Q: What surface of the target does the binder cover?

A: A patch of helices and loops on ribulose-phosphate 3-epimerase from the Terrabacteria group, with hydrophobic side chains bordered by charged ones. All structures and binding effects here are computed, not measured.

Q: The target sequence is: MSRIAASVLAADFGRLGEVVAESEAAGVDRFHLDVMDGHFVPNLTFGPVVIEAIRKRTDRPLDVHAMVREPERLAPDLVRAGADLLAFHLEATPHPHRLLEAIRGLGAKAGIAVNPGTPVEALADLLELTDQVLLMSVNPGFAGQRFIERTYRRLETLVRMRRDEGLGFEIAVDGGVKPENAGRLAGLGADVLVAASGLYNGRPVAENLAAYREALGDPGGALPR

The starting binder, a nanobody, is: QVQLVESGGGSVQAGGSLRLSCAASGNTSGIVIMGWFRQGPGKEREGVASILLEDDVTYYTDSVKGRFTISQDNAKNTIYLQMNSLKPEDTAMYFCAGLSLKEASAGDYAALAYWGRGTQVTVSS

A model of the two together, with the target as the first chain:
């Protein structure tokens, strides 16, 4: 069954302790934190201080998604702050193989994210070192985006690549994931679904999470009536 | 609109101390994190220290741990950076930054950052 990662960036940072407690009590499987540098993407966030704040309040897994230029420079800080998994963008470094090794050497699981326009096949020679592929279903760091339908085909390709080489990496999907598409993503082989505004939208987290869980009980995804 | 104003920069000999201040003014109610970044000669801008204003959780980059302390005075909407045991490699333009969540709750936007103009710190050997 696919796991639900709660995207903290979509929640109220001014009440981070309450957000983490409510999400954990509702039963989210892990937390997901986007870190942005204003260079790789147009927005800026603070990563390490938020990671430490989350870490102090929960022992649930924390997946950190670094949308930063030169991720090599920030990776030690993010892992030391408490990231259990650190994903960087393939497009952000000329040395992704070296960085995957470095993240593992720091004691974290190593992930690699790909933008919607980057062929997933570009990951082929990296997958033996990879604990998670993070498949972006929107262009990271831009407003007003809808789930990109080509993600389903890209997910199928990743599942096939994993099977053909007998590998065990997780596949996570991030961007516009809602109950309406969660079942199909899970049925196609997504292991982790990153839930953002579908989880943090003014209604209780437990109710929003239940909608995702219901959709995950349908292995073919929600079908149109 | 938010304005961030740094002060307290200057020149100091190695081993010395300086204290930077960053006062936030304007519509500051949405700012949840503040911090310090620096850019040395010929280098990229890097994070130095940050503080989550709600509960005083702090973070420091390794090169300054044990030497620098970030703090806040919530009543004055001000953060400070106490810099002790300064080294020539700490020479940089220091920028205050603040993060507002107003844009973070609008769907696909992550956050809105505000930047000060910077204050120069020069550490001579």
């Amino acid at each position: 069954m696919s796991r639900i990662a709660a995207s903290v960036l979509a929640a109220d940072f001014g009440r981070l302790g309450e957000v983490v407690a409510e999400s954990e009590a509702a039963g989210v499987d892990r937390f997901h934190l986007d870190v942005m540098d204003g260079h790789f993407v147009p927005n800026l966030t603070f990563g390490p201080v938020v990671i430490e704040a989350i870490r102090k309040r929960t022992d649930r897994p924390l997946d950190v998604h670094a949308m930063v230029r030169e991720p090599e420079r920030l990776a030690p800080d993010l892992v030391r702050a408490g990231a259990d998994l650190l994903a960087f963008h393939l497009e952000a470094t000329p040395h992704p193989h070296r960085l995957l090794e470095a993240i593992r050497g720091l004691g974290a699981k190593a992930g690699i994210a790909v933008n919607p326009g980057t062929p997933v096949e570009a990951l082929a020679d990296l997958l033996e070192l990879t604990d998670q592929v993070l498949l972006m279903s929107v262009n990271p760091g831009f407003a007003g985006q809808r789930f990109i339908e080509r993600t389903y085909r890209r997910l199928e390709t990743l599942v096939r690549m994993r099977r053909d080489e007998g590998l065990g990496f997780e596949i996570a999907v991030d961007g516009g994931v809602k109950p309406e598409n969660a079942g199909r993503l899970a049925g196609l082989g997504a292991d982790v679904l990153v839930a953002a505004s579908g989880l943090y939208n003014g209604r209780p987290v437990a109710e929003n999470l239940a909608a995702y869980r219901e959709a995950l009980g349908d292995p073919g995804g929600a079908l149109p009536r | 609109q938010v304005q961030l104003v740094e002060s307290g920069g200057g020149s100091v000999q190695a081993g010395g101390s300086l204290r930077l201040s960053c006062a936030a003014s304007g519509n500051t109610s949405g700012i949840v994190i503040m911090g310090w970044f620096r850019q040395g000669p010929g280098k990229e801008r890097e994070g130095v220290a940050s503080i989550l204003l709600e509960d005083d959780v702090t973070y420091y980059t390794d090169s300054v741990k044990g030497r620098f302390t970030i703090s806040q005075d919530n009543a004055k909407n001000t953060i400070y950076l106490q810099m002790n045991s300064l080294k020539p490699e700490d020479t940089a333009m220091y920028f205050c930054a603040g993060l507002s969540l107003k844009e973070a709750s609008a769907g696909d936007y992550a956050a809105l950052a505000y930047w000060g103009r910077g204050t120069q710190v020069t550490v001579s050997s």

How are they numbered?

A: Sequentially along each chain, without an antibody numbering scheme. Mutations are always in the binder.

Q: Gain, loss or no change from V57S/A113K?

A: Essentially no predicted change, so the start remains the working design. In CDR2, Val57 rests against the target's Glu52 and Ala53, whereas serine hydrogen-bonds to its Lys56. In CDR3, Lys113 gives up alanine's contact with target Leu44 and only grazes another stretch. Binder Asp55 gains a salt bridge to Lys56, so polar gains may offset lost packing.

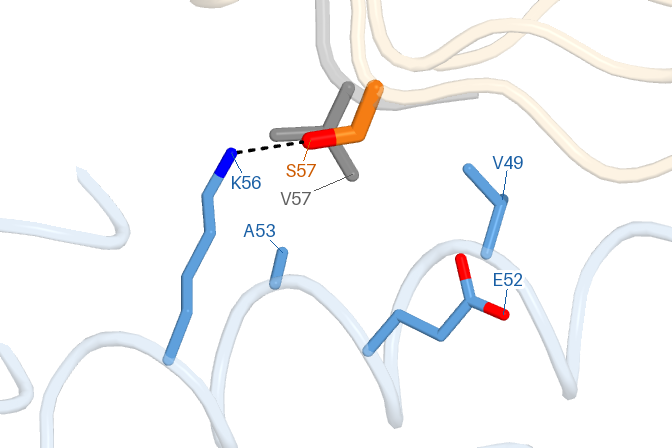
V57S beside target Val49, Glu52, Ala53 and Lys56, with the old side chain gray, the new one orange and target residues blue. Each close-up shows one of several predicted models, with close polar atoms joined by dashes; the text follows the consensus of the predictions, so the two can differ.

Q: Would you expect E54I/Y59L to destabilise the complex?

A: Yes, it is likely destabilised. In CDR2, Tyr59 lies along the target's Pro48, Val49, Glu52 and Ala81 and hydrogen-bonds to its Asp77. Leucine, shorter and without a hydroxyl, keeps only Pro48 and Val49. Binder Asp62 also loses its salt bridge to target Arg80. Ile54 settles against target Gly14, apparently too little to compensate.

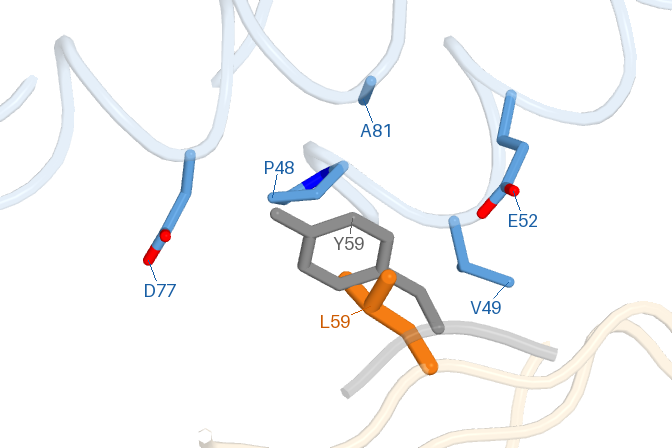
Y59L with target Pro48, Val49, Glu52, Asp77 and Ala81.

Q: After S50D/L99Y, does the binder bind more or less avidly?

A: Less avidly, the predictions suggest. Tyr99 in CDR3 keeps leucine's contacts with target Thr45 and Phe46 and adds Leu9, but binder Ile33 loses target Val49. Asp50 in CDR2 sits where serine did, against the target's Phe46 and Val49. A charge among those greasy side chains may be costly, though either mutation could be responsible.

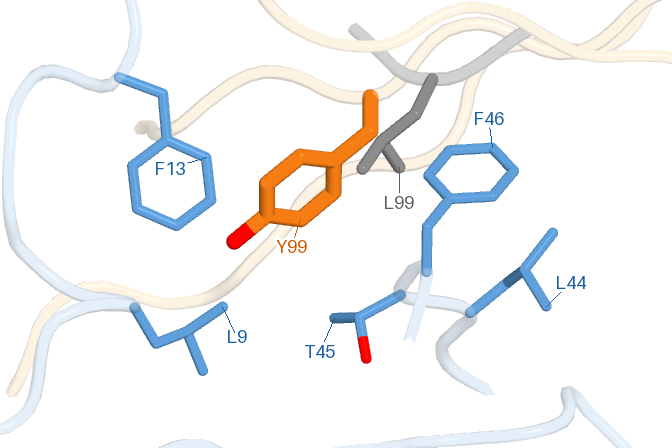
L99Y with target Leu9, Phe13, Thr45 and Phe46.

Q: What is your verdict on L101T/Y109P: a help, a hindrance or neither?

A: Neither, as modelled. Both lie in CDR3. Threonine touches target Phe13 as leucine did, and proline, replacing a tyrosine with no stable contact, just brushes target Leu9 and Ala10. The binder shifts and its Leu99 reaches Phe13, with no net benefit.

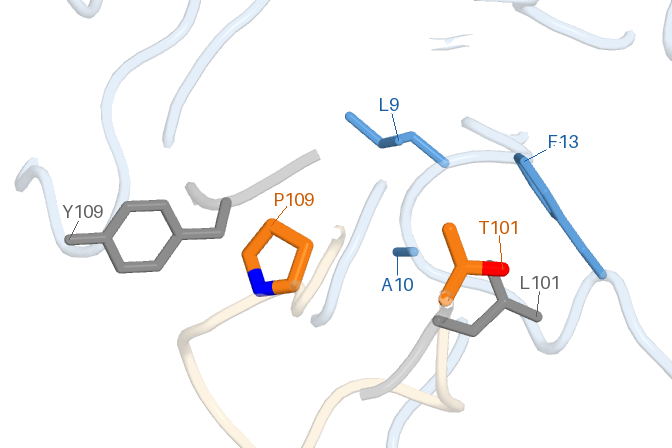
L101T/Y109P near target Leu9, Ala10 and Phe13, with the old binder laid onto the new pose.

Q: Does V57Y/Y109F strengthen the binder's hold?

A: No, predicted binding stays roughly where it was. Tyr57 trades the target's Ala53 for Val49 and Lys56 and hydrogen-bonds to its Glu52, but neighbouring binder Tyr59 loses its bond to target Asp77. These effects may cancel. Phe109 hardly reaches target Leu9.

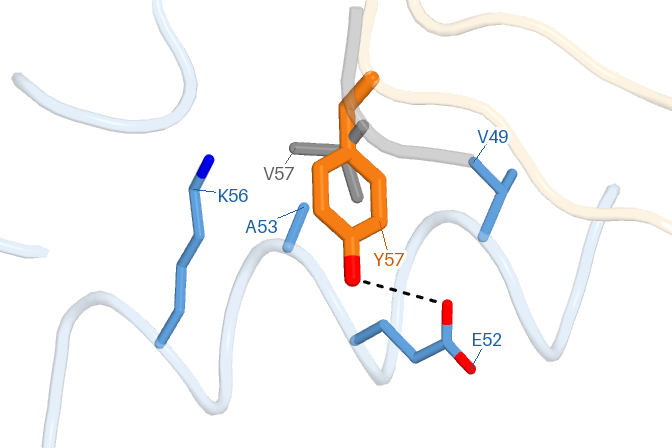
V57Y with target Val49, Glu52, Ala53 and Lys56.

Q: Is the interaction likely to be reinforced by I33V/Y59L?

A: No, likely undermined. Ile33 in CDR1 spans the target's Phe46 and Val49, while the smaller valine reaches only Phe46. Leu59 again lacks tyrosine's reach and its bond to target Asp77. Binder Trp115 gains a hydrogen bond to the backbone of target Phe40, seemingly not enough.

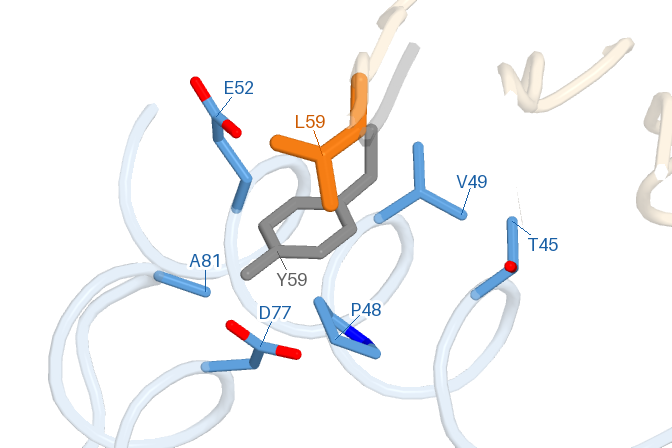
Y59L with target Pro48, Val49, Glu52, Asp77 and Ala81.

Q: Gain, loss or no change from G35R/Y59F?

A: A large predicted loss. The binder cannot be placed reliably, so there are no new contacts to read. Gly35 in CDR1 lies just by target Phe46, where arginine plausibly has no room. Phe59 also lacks the hydroxyl that bonds to target Asp77, and the effects cannot be separated.

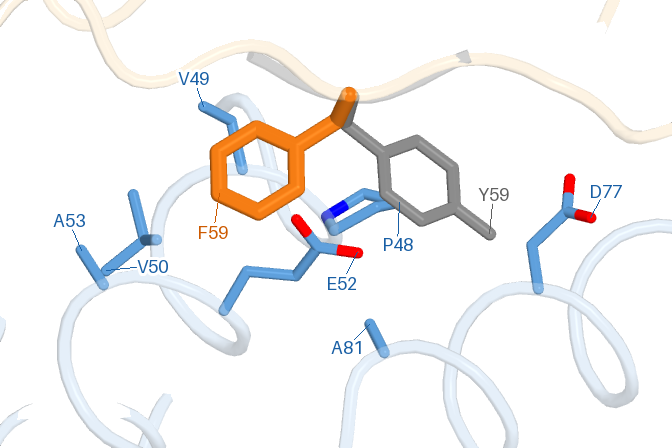
Y59F laid onto the earlier design's pose, near target Pro48, Val49, Glu52 and Asp77.

Q: Would you expect V57L/A111H to destabilise the complex?

A: No, it is likely stabilised, and this becomes the working design. Leu57 keeps the target's Glu52 and Ala53 and extends to its Val49. In CDR3, Ala111 only skims target Asn43 and Leu44, whereas histidine lies against target Leu9 and Phe13 and hydrogen-bonds to the Leu9 backbone. A ring with polar nitrogens seems suited to a spot offering both greasy side chains and open backbone. Binder Tyr109 also now meets target Asp12.

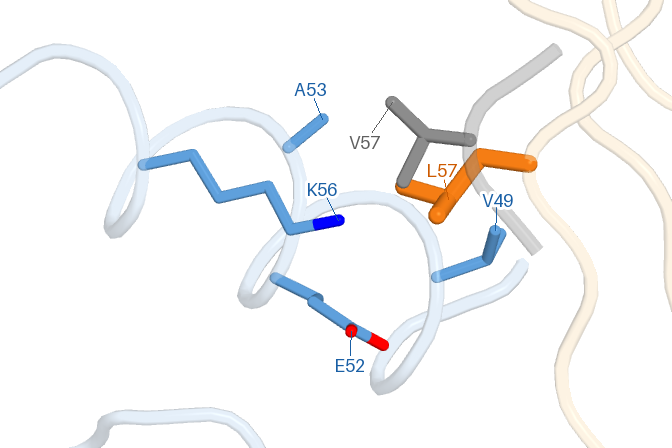
V57L with target Val49, Glu52, Ala53 and Lys56.

Q: After L101S/A113N, does the binder bind more or less avidly?

A: Much more avidly, by prediction, and both mutations join the working design. Leu101 simply rests on target Asp12 and Phe13, while serine stays against Phe13 and hydrogen-bonds to its backbone. Asn113 likewise keeps alanine's contact with target Leu44 and adds a backbone bond there. Binder His111 gains one to target Ala11. Compact polar side chains probably help by satisfying the backbone of these loops without giving up contact.

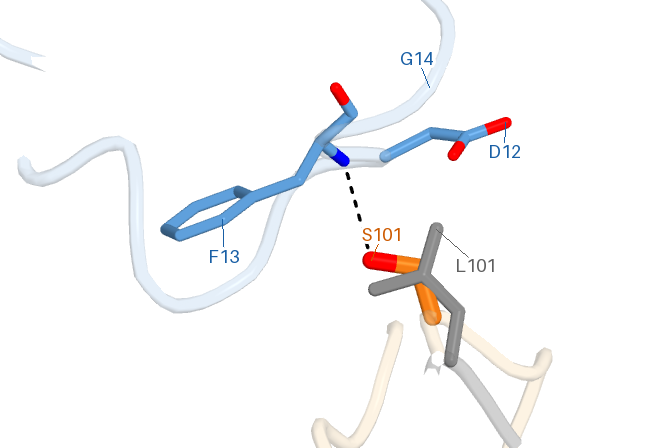
L101S with target Asp12, Phe13 and Gly14.

Q: And your verdict on E54S/D108E?

A: A predicted help, so both are carried forward. In CDR3, Asp108 by now only skirts the target around Ser197, and the longer glutamate settles against that residue. Ser54, like the glutamate it replaces, scarcely touches target Gly14. Binder Ile33 makes contact with target Val49. These modest changes explain the gain only partly.

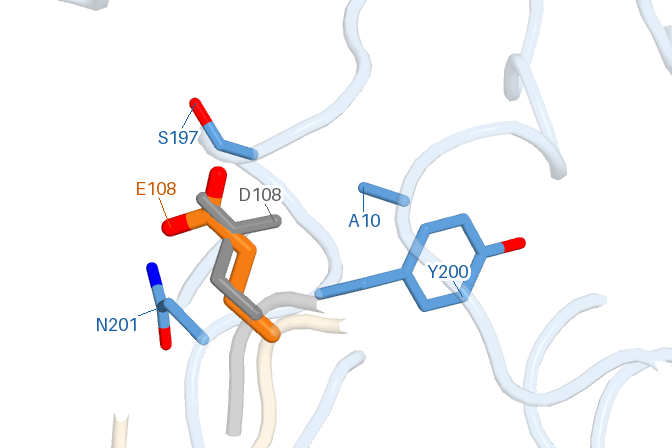
D108E with target Ala10, Ser197, Tyr200 and Asn201.

Q: Does S101L/H111A strengthen the binder's hold?

A: No, predicted binding gets much weaker. Both positions return to their starting residues. Leu101 touches target Phe13 but cannot bond to its backbone. Ala111 loses histidine's bonds to target Leu9 and Ala11 and its packing against Leu9 and Phe13. This supports the pair's importance without showing which matters more.

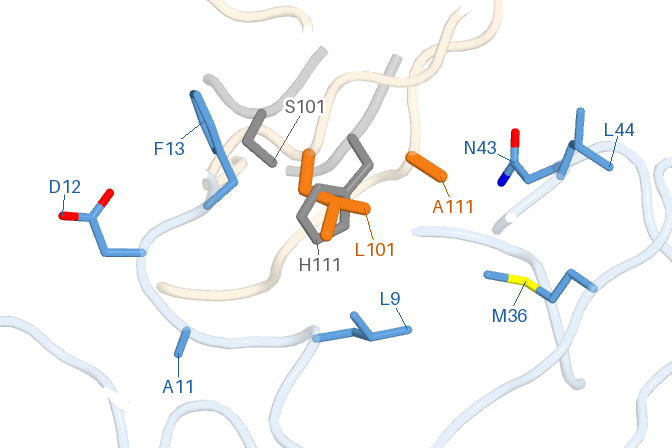
S101L/H111A with target Leu9, Ala11, Asp12, Phe13 and Asn43.

Q: Is the interaction likely to be reinforced by A106S/Y109H?

A: No, likely left as is, and neither mutation is kept. His109, like tyrosine, lies against target Ala11 and Asp12 and bonds to Ala10 backbone to backbone, which needs no particular side chain. Residue 106 in CDR3 stays marginal, near target Asn201. A new backbone bond from binder Gly107 to target Gly202 brings no clear benefit.

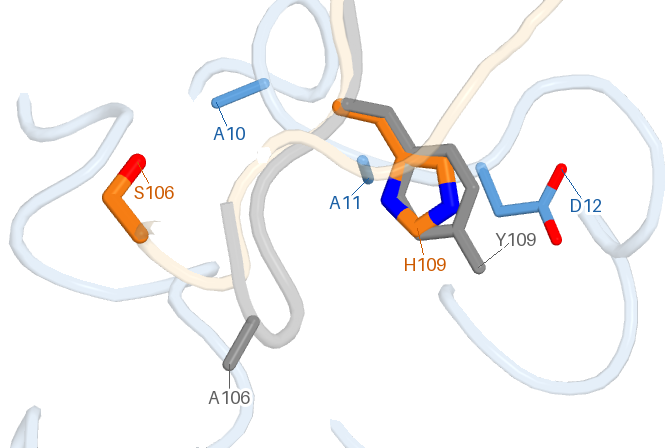
A106S/Y109H near target Ala10, Ala11 and Asp12.

Q: Gain, loss or no change from I33V/Y59G?

A: A large computed loss. Glycine gives up all of Tyr59's contacts, with the target's Pro48, Val49 and Asp77. Val33 again falls short of Val49, and binder Leu99 loses target Thr45. Both mutations probably leave the hydrophobic patch poorly covered.

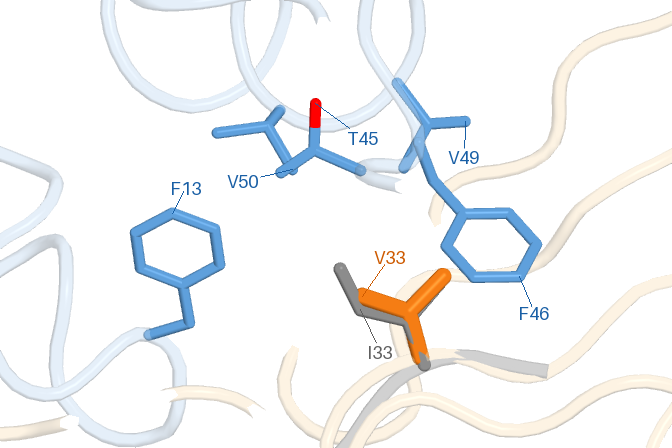
I33V with target Phe13, Thr45, Phe46, Val49 and Val50.

Q: Would you expect I33V/S50R to destabilise the complex?

A: Yes, it is likely destabilised, and greatly. Val33 misses target Val49, and binder Leu99 again loses target Thr45. Arg50 touches target Phe46 as serine did, but brings bulk and a charge with no salt-bridge partner. As with aspartate, charge may be unwelcome here, though neither was tried alone.

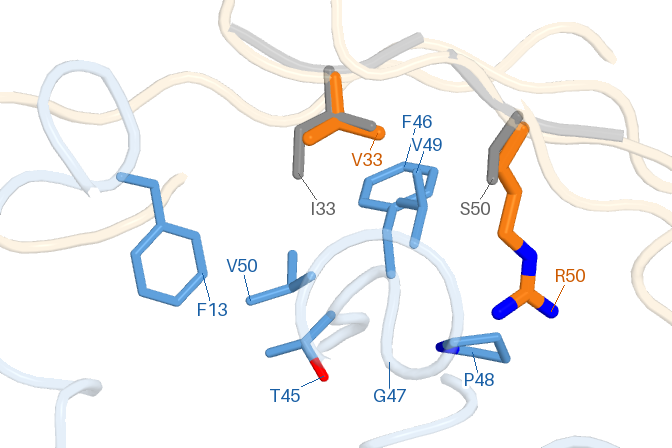
I33V/S50R with target Thr45, Phe46, Pro48 and Val49.

Q: Which design comes out best overall?

A: The one carrying E54S/V57L/L101S/D108E/A111H/A113N, predicted to bind far better than the start.

Its sequence is: QVQLVESGGGSVQAGGSLRLSCAASGNTSGIVIMGWFRQGPGKEREGVASILLSDDLTYYTDSVKGRFTISQDNAKNTIYLQMNSLKPEDTAMYFCAGLSSKEASAGEYAHLNYWGRGTQVTVSS

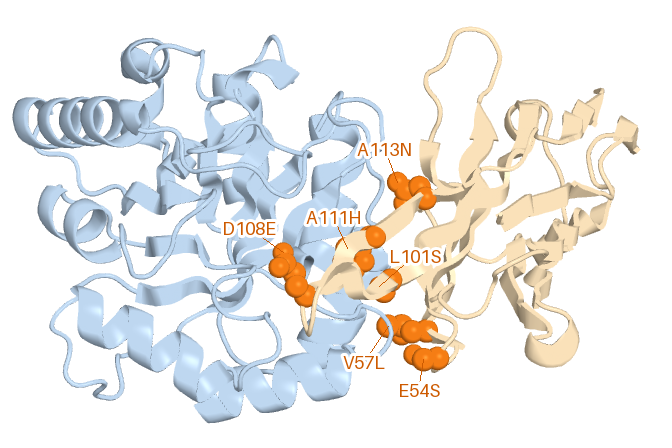
The final complex, with the target pale blue, the binder pale orange and side chains that differ from the start as orange spheres.

Q: What does this target want from a binder?

A: The predictions favor hydrophobic cover over the target's Phe46, Pro48 and Val49, supplied by binder Ile33, Phe37, Leu57, Tyr59 and Leu99, with Tyr59 also reaching target Asp77. Along the target's loops they favor side chains that both pack and hydrogen-bond to backbone: His111 at target Leu9 and Ala11, Ser101 at Phe13, and Asn113 at Leu44. At the edge, binder Glu108 and Ser54 are favored together, while binder positions 106 and 109 appear tolerant.

They disfavor shortening binder Ile33 or Tyr59, putting a charge at position 50, or crowding position 35 with arginine. Since the mutations come in pairs, each single-position preference remains an inference.